Interviewer: The target is the repressor LexA from a Poribacteria bacterium: MGSKRLTERQREVLEIIRERIKESGYPPTIREIGEAMGISEKGAYDHLKALEKKGYIRRHPRKTRAIEIIRTEDQEDEFVRVPILKGVDSSMGITVDETQSVISLPRDLFDKGVLFALRVEENGMFETGIFKGDYVIIRKQDKADPGDIVAVLTDDDEFRIMVMPANTAIRSIWLEKGRFLGKVVGLLRRF

The starting minibinder is: PSDREIFDIHRKAYREDPKYYLQHAVFALLDIVKKFERKQRRGEALSEDERRLLEDARRALRELREAVRGDEGLQRQHDRAERVAERVARRL

Predicted structure:
């Protein structure tokens, strides 16, 4: 979820912990974190609780210097958070509404553009191999080449998965802003 | 492009390469039909041009079905695409 992002102050706390472990072989106390940041022990403790809740550290209660870094911000940057949309809104053309769910995808595979996902309600064109119940990962873009698998808006706020044809006139129709949702760049299927 | 132009472009492409453009033509024609039928359900009057296009699109869908009747491959493709489009239309 997007709530796992660090504030600037929380990032500072994590860096202080990392540097102390590197230099001294053991983590700092809460008091030492507060001193390094110029804040109270209560302030330092609150940041540590937030880091723990977000999964970046583990603490052992009642033990001094018992802070373990279990996750780094680099691991968060290794993934792209792709929202799963409930549908599209034809009154505004392409609409990206937040849903309750996201998919975390490897940045190495999905490293460009603004992405969203839709659950396919009807099979795509036969040759695509995309079936009802699949999730398609769509990159928002204005252009598509012949052979690209694309998502297009039909009437009644529904979409279709099609293969962009070689016919220039048909491509122009389906690339129109009120119709073109984007290029399908991924497929997720659960059995 | 206007709805009439969309109709003409897809009909022409289908006639030139039926297997490749079957699904494109079905989706475009049904999109036109659904659009105007929804206007009628809401009590909105169709213009003379819109009414003619709706009738032309309905006729074209019937002709599409008849054109593929003797070809088993085209028939399966047509039936599948038509069922998909009909489900979408029923969601109104």
């Amino acid at each position: 979820m997007g709530s796992k992002r660090l504030t600037e102050r929380q990032r500072e706390v994590l860096e202080i912990i990392r540097e102390r472990i590197k230099e001294s072989g053991y983590p700092p106390t809460i008091r030492e974190i507060g001193e390094a940041m110029g804040i109270s022990e209560k302030g330092a403790y609150d940041h540590l609780k937030a880091l723990e809740k977000k999964g970046y550290i583990r603490r052992h209660p009642r033990k001094t210097r018992a802070i373990e870094i279990i996750r780094t911000e680099d691991q968060e940057d290794e993934f792209v958070r792709v929202p799963i949309l409930k549908g599209v809104d034809s009154s505004m053309g392409i609409t990206v509404d937040e849903t309750q769910s996201v998919i975390s995808l490897p940045r190495d595979l999905f490293d460009k553009g603004v992405l969203f996902a839709l659950r396919v309600e009807e099979n795509g064109m036969f040759e695509t191999g995309i079936f009802k119940g699949d999730y398609v990962i769509i990159r928002k873009q204005d252009k598509a080449d012949p052979g690209d698998i694309v998502a297009v808006l039909t009437d009644d706020d529904e979409f279709r998965i099609m293969v962009m044809p070689a016919n220039t006139a048909i491509r122009s129709i389906w690339l129109e802003k009120g119709r073109f949702l984007g290029k399908v760049v991924g497929l997720l299927r659960r059995f | 492009p206007s709805d009439r132009e969309i109709f003409d472009i897809h009909r022409k492409a289908y006639r030139e390469d039926p297997k490749y453009y079957l699904q494109h033509a079905v989706f475009a024609l049904l999109d036109i039909v659904k659009k105007f039928e929804r206007k009628q359900r809401r009590g909105e009057a169709l213009s003379e041009d819109e009414r003619r296009l709706l009738e032309d699109a309905r006729r074209a869908l019937r002709e599409l079905r008849e054109a593929v009747r003797g070809d088993e491959g085209l028939q399966r493709q047509h039936d599948r695409a038509e069922r998909v489009a009909e489900r979408v239309a029923r969601r109104l």

Designer: The structures and outcomes discussed here come from a computational model, and though plausible, none has been measured.

Interviewer: What comes of changing histidine 78 to asparagine, in the binder's fourth helix?

Designer: Predicted affinity rises, and we keep the replacement. His78 has no steady contact, while Asn78 rests against the target's Phe126. The binder also shifts, bringing its Phe27, Asp31 and Ala81 against the target's Met162, Thr154 and Phe131, respectively. The smaller side chain may allow a closer fit.

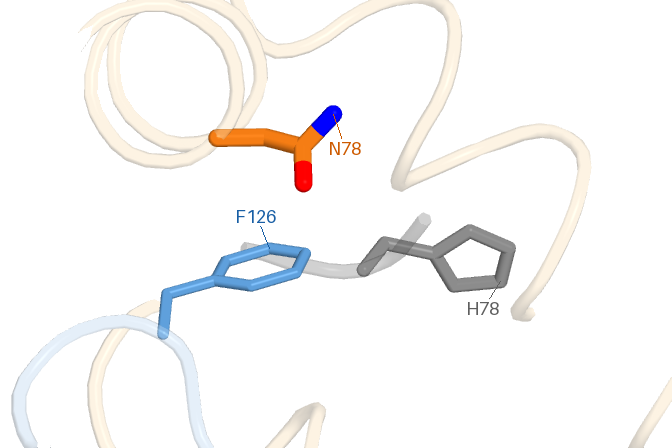
Histidine 78 to asparagine near the target's Phe126, with the old binder overlaid on the new pose, the old side chain gray, the new one orange and target residues blue. Only one of the repeated predictions is pictured each time, with dashes for its possible hydrogen bonds; the description keeps to bonds found in a majority of the models.

Interviewer: And histidine 24 to tyrosine, in the second helix?

Designer: This outperforms the Asn78 design in silico and is carried forward too. Both residues touch the target's Pro165 and hydrogen-bond to its Val163 backbone, but tyrosine trades contact with Met125 for packing against Phe126 and Val163. The larger ring probably covers this hydrophobic patch better, although the binder's Gln23 loses contacts.

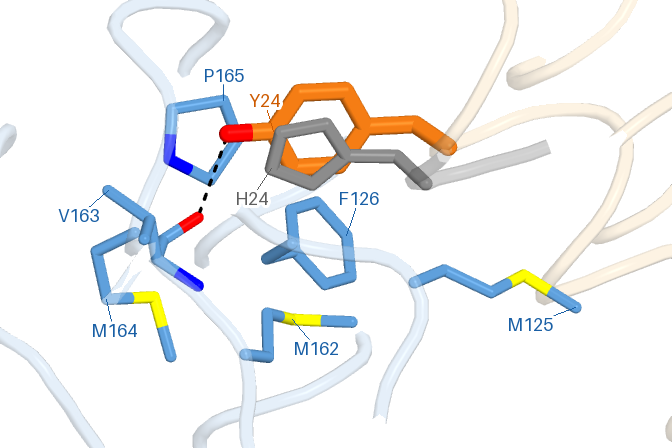
Histidine 24 to tyrosine, with the target's Met125, Phe126 and Met162 through Pro165.

Interviewer: In the first helix, what about histidine 10 to threonine?

Designer: Predicted affinity falls, so His10 stays. Histidine lies against the target's Ile170 and hydrogen-bonds to Trp174, whereas threonine only grazes Ile173. It seems too short to take the ring's place.

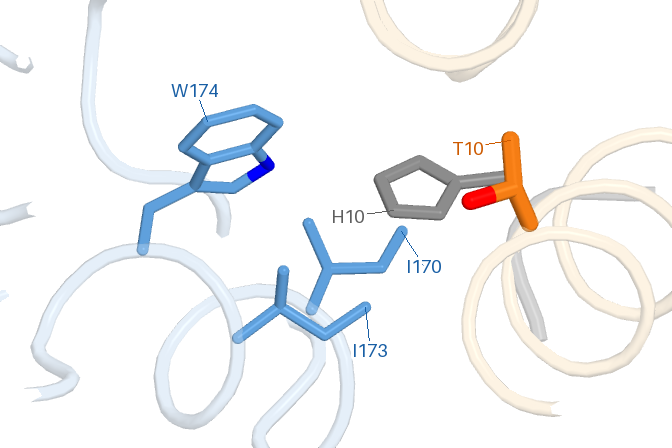
Histidine 10 to threonine beside the target's Ile170, Ile173 and Trp174.

Interviewer: How does arginine 80 to lysine fare, in the fourth helix?

Designer: It is level with the best design so far in silico, and we retain arginine. Arg80 hydrogen-bonds to the target's Met125 backbone and touches Phe126 and Glu127. Lysine lies against Met125 and Glu127 without that bond, so another long, positive side chain apparently suffices.

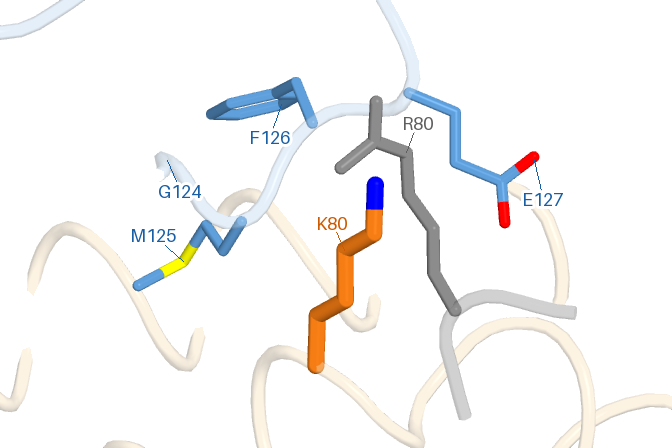
Arginine 80 to lysine near the target's Gly124 through Glu127, with the old binder overlaid on the new pose.

Interviewer: Further along that helix, arginine 87 to tyrosine?

Designer: Predicted affinity holds steady, and the replacement is set aside. Arginine touches the target's Met125, while tyrosine finds no lasting partner. The binder's Gln23 regains contacts as others fade, which may balance things out.

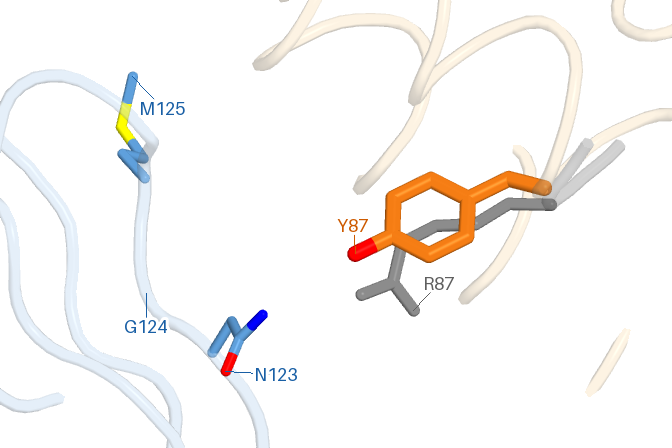
Arginine 87 to tyrosine, with the target's Asn123, Gly124 and Met125.

Interviewer: What happens with alanine 13 to asparagine, in the first helix?

Designer: Predicted affinity falls sharply, so we keep alanine. Ala13 just brushes the target's Asn167 and Ile170, and with asparagine the model cannot place the binder reliably. There may be no room for a larger, polar group, but without a dependable structure that remains a guess.

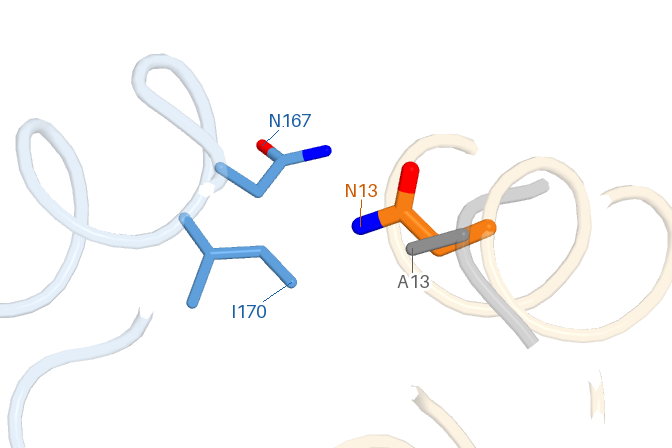
Alanine 13 to asparagine near the target's Asn167 and Ile170, with the variant overlaid on the earlier design's pose.

Interviewer: Back at position 80, what about arginine to histidine?

Designer: Predicted affinity is essentially unchanged, and Arg80 remains. Histidine leaves arginine's partners on the target, Met125 through Glu127, to touch Asn123 and hydrogen-bond to the Gly124 backbone. This loop seems to accommodate several polar side chains, so even length and charge look negotiable.

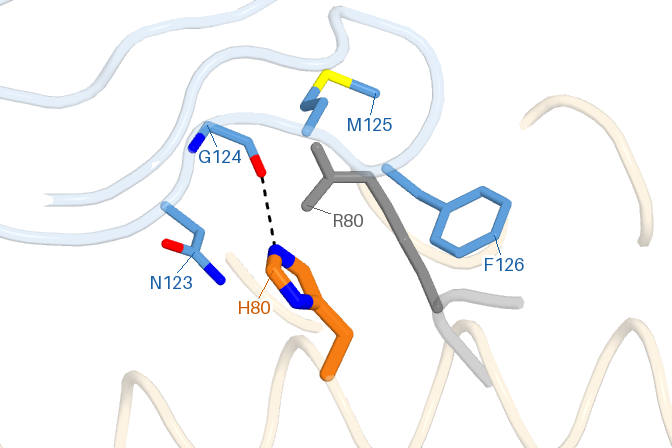
Arginine 80 to histidine beside the target's Asn123 through Phe126, with the old binder overlaid on the new pose.

Interviewer: And histidine 10 to tyrosine?

Designer: The design underperforms in silico and is dropped. Like histidine, tyrosine touches the target's Ile170 and hydrogen-bonds to Trp174, so the local contacts don't explain the result. Elsewhere, the binder's Pro1, Tyr20 and Phe27 lose contacts. Taken with threonine, this suggests that histidine's intermediate size suits the site.

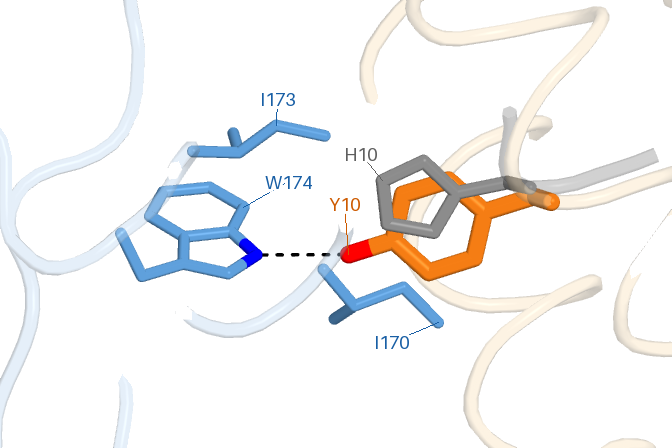
Histidine 10 to tyrosine, with the target's Ile170, Ile173 and Trp174.

Interviewer: One helical turn earlier, what does isoleucine 6 to glutamate do?

Designer: It makes little difference to predicted affinity, so Ile6 stays. Glutamate preserves the contact with the target's Ile173 and adds a salt bridge to Arg179, but also sits near the negative Glu176. Attraction and repulsion may cancel.

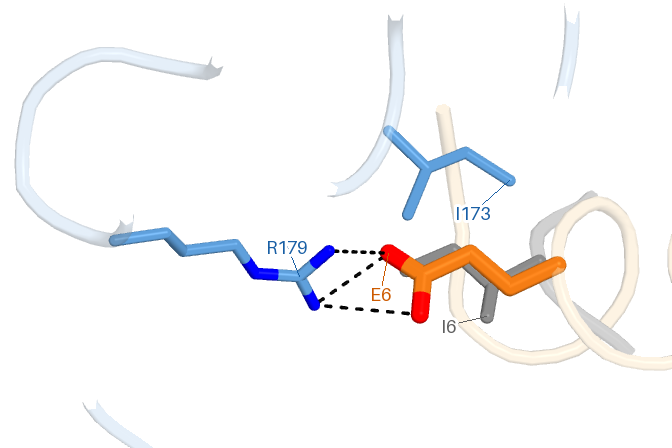
Isoleucine 6 to glutamate near the target's Ile173 and Arg179.

Interviewer: In the second helix, aspartate 31 to glutamate?

Designer: The two designs perform alike in silico, and we retain aspartate. Both residues touch the target's Thr154. The longer glutamate gives up a hydrogen bond to the Asp155 backbone and forms a salt bridge with Arg160, while approaching the like-charged Asp156. That looks like another even trade.

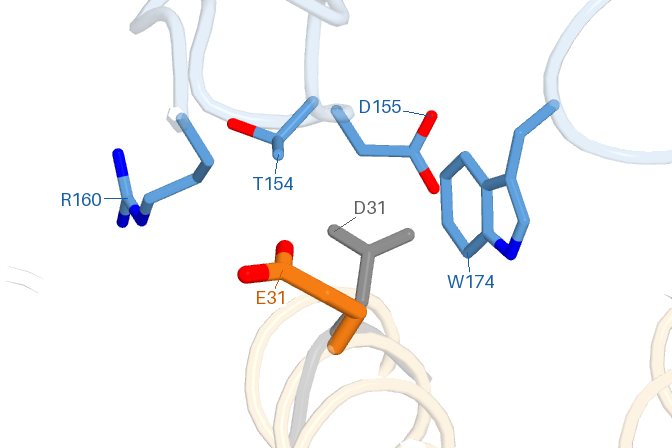
Aspartate 31 to glutamate, with the target's Thr154, Asp155, Arg160 and Trp174.

Interviewer: What about tyrosine 21 to leucine, in the same helix?

Designer: Predicted affinity falls, and leucine is not kept. Tyr21 packs against the target's Asn167 and Ile170 and hydrogen-bonds to the Asn167 backbone. Leucine, with no hydroxyl, touches Pro165 instead. The binder shifts, and its Tyr20 loses its hold on the target's Pro165 and Ala166.

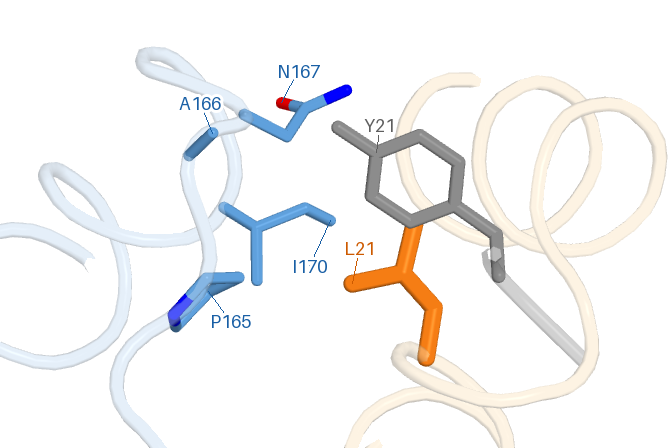
Tyrosine 21 to leucine beside the target's Pro165, Ala166, Asn167 and Ile170.

Interviewer: And tyrosine 21 to alanine?

Designer: This also underperforms the best design so far in silico, so Tyr21 stays. Alanine scarcely reaches the target's Ile170, the bond to Asn167 is gone, and the binder shifts again. Both replacements suggest that tyrosine's reach and hydrogen bond together help position the binder.

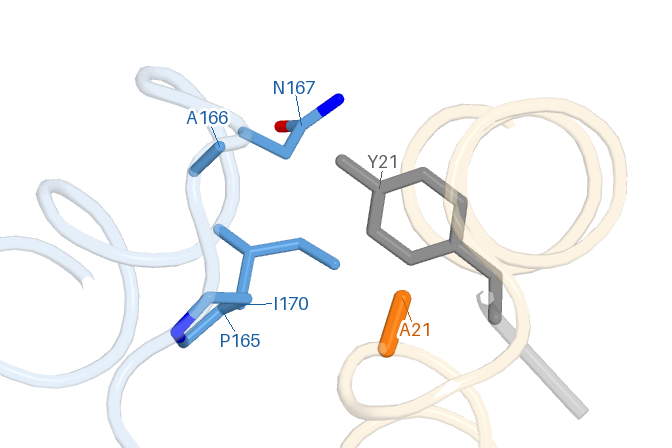
Tyrosine 21 to alanine beside the target's Pro165, Ala166, Asn167 and Ile170.

Interviewer: Near the end of the second helix, arginine 38 to lysine?

Designer: Predicted affinity hardly moves, and we keep arginine. Arg38 hydrogen-bonds to the target's Asp155 backbone, touches Asp156 and forms a salt bridge with Asp157. Lysine makes just a hydrogen bond to the Asp156 backbone. A positive charge near this acidic loop may matter more than the exact pairing.

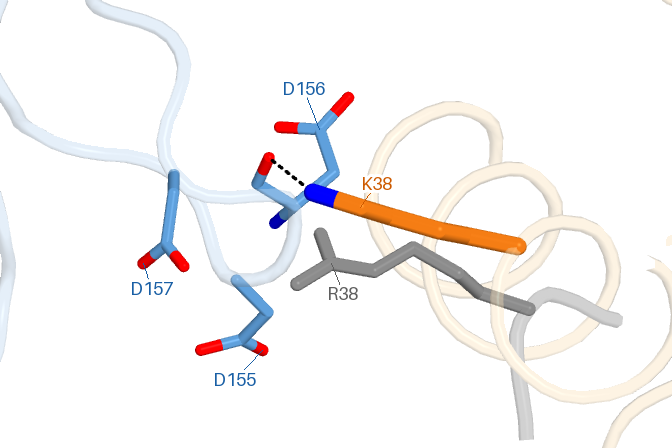
Arginine 38 to lysine, with the target's Asp155, Asp156 and Asp157.

Interviewer: In the middle of that helix, how does phenylalanine 27 to alanine fare?

Designer: Predicted affinity rises, making this the best design so far. Phe27 touches the target's Met125, Phe126, Val152, Thr154, Arg160, Met162 and Trp174, while alanine keeps only Met125 and Phe126. Yet the binder's Tyr24 now reaches the target's Met162, and its Asp31 and Arg38 form salt bridges with Arg160 and Asp156, respectively, though Asp31 loses its earlier contacts. The bulky ring may have crowded the interface, so a residue with many contacts need not be helping.

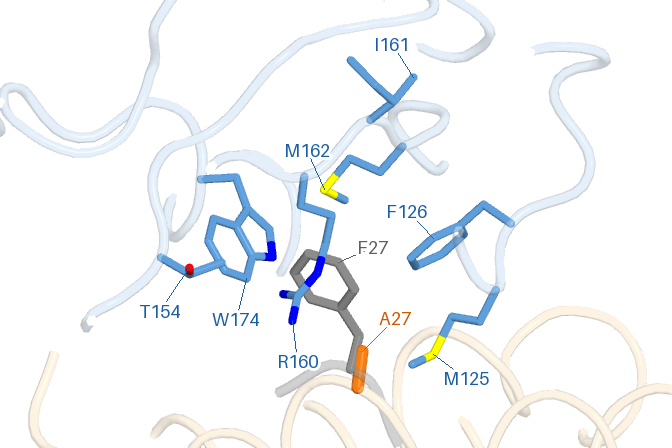
Phenylalanine 27 to alanine among the target's Met125, Phe126, Thr154, Arg160 through Met162 and Trp174.

Interviewer: With Ala27 in place, what about tyrosine 24 to serine?

Designer: It underperforms by a wide margin in silico, so Tyr24 stays. Tyrosine packs against the target's Phe126, Met162, Val163 and Pro165 and hydrogen-bonds to the Val163 backbone. With serine, no reliable binding arrangement emerges. A hydroxyl on such a short side chain probably cannot stand in for the ring of tyrosine or histidine.

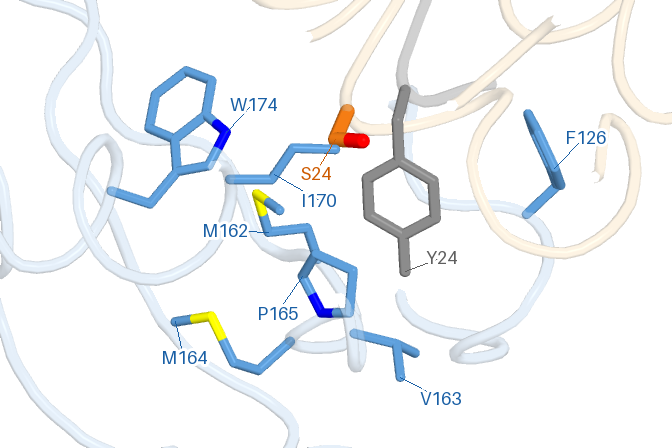
Tyrosine 24 to serine, with the target's Phe126, Met162 through Pro165, Ile170 and Trp174.

Interviewer: Which design is best overall?

Designer: The one combining histidine 78 to asparagine, histidine 24 to tyrosine and phenylalanine 27 to alanine. It far outperforms the starting design in silico, and its interface is modelled with confidence, although Asn78 no longer makes a steady contact.

Its sequence is: PSDREIFDIHRKAYREDPKYYLQYAVAALLDIVKKFERKQRRGEALSEDERRLLEDARRALRELREAVRGDEGLQRQNDRAERVAERVARRL

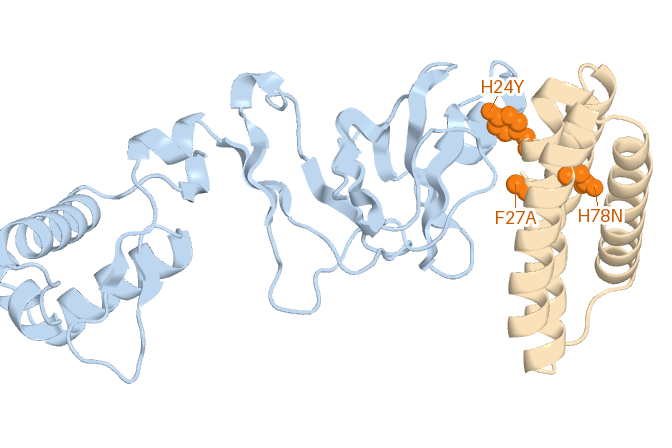
The final complex, with the target pale blue, the binder pale orange and side chains that differ from the start as orange spheres.

Interviewer: What does this target want from a binder?

Designer: The predictions favor tyrosines at binder positions 21 and 24, each combining packing with a hydrogen bond to the target's backbone, at Asn167 and Val163 respectively. They favor alanine at 13 and 27, where space appears limited, and asparagine over histidine at 78. The binder's Ile6, Ile9 and His10 cover the target's helix around Ile170 and Ile173. Histidine is preferred at 10, though its bond to Trp174 seems dispensable, being absent from the final design.

Charges pair up nearby, with the binder's Asp31 facing the target's Arg160, and its Lys34 and Arg38 facing Asp156. Positions 6, 31, 38, 80 and 87 tolerate the replacements tried. The predictions argue against shrinking the tyrosines at 21 and 24, putting threonine or tyrosine at 10, or adding bulk at 13 or 27, and they show no gain from a new salt bridge that also brings like charges together.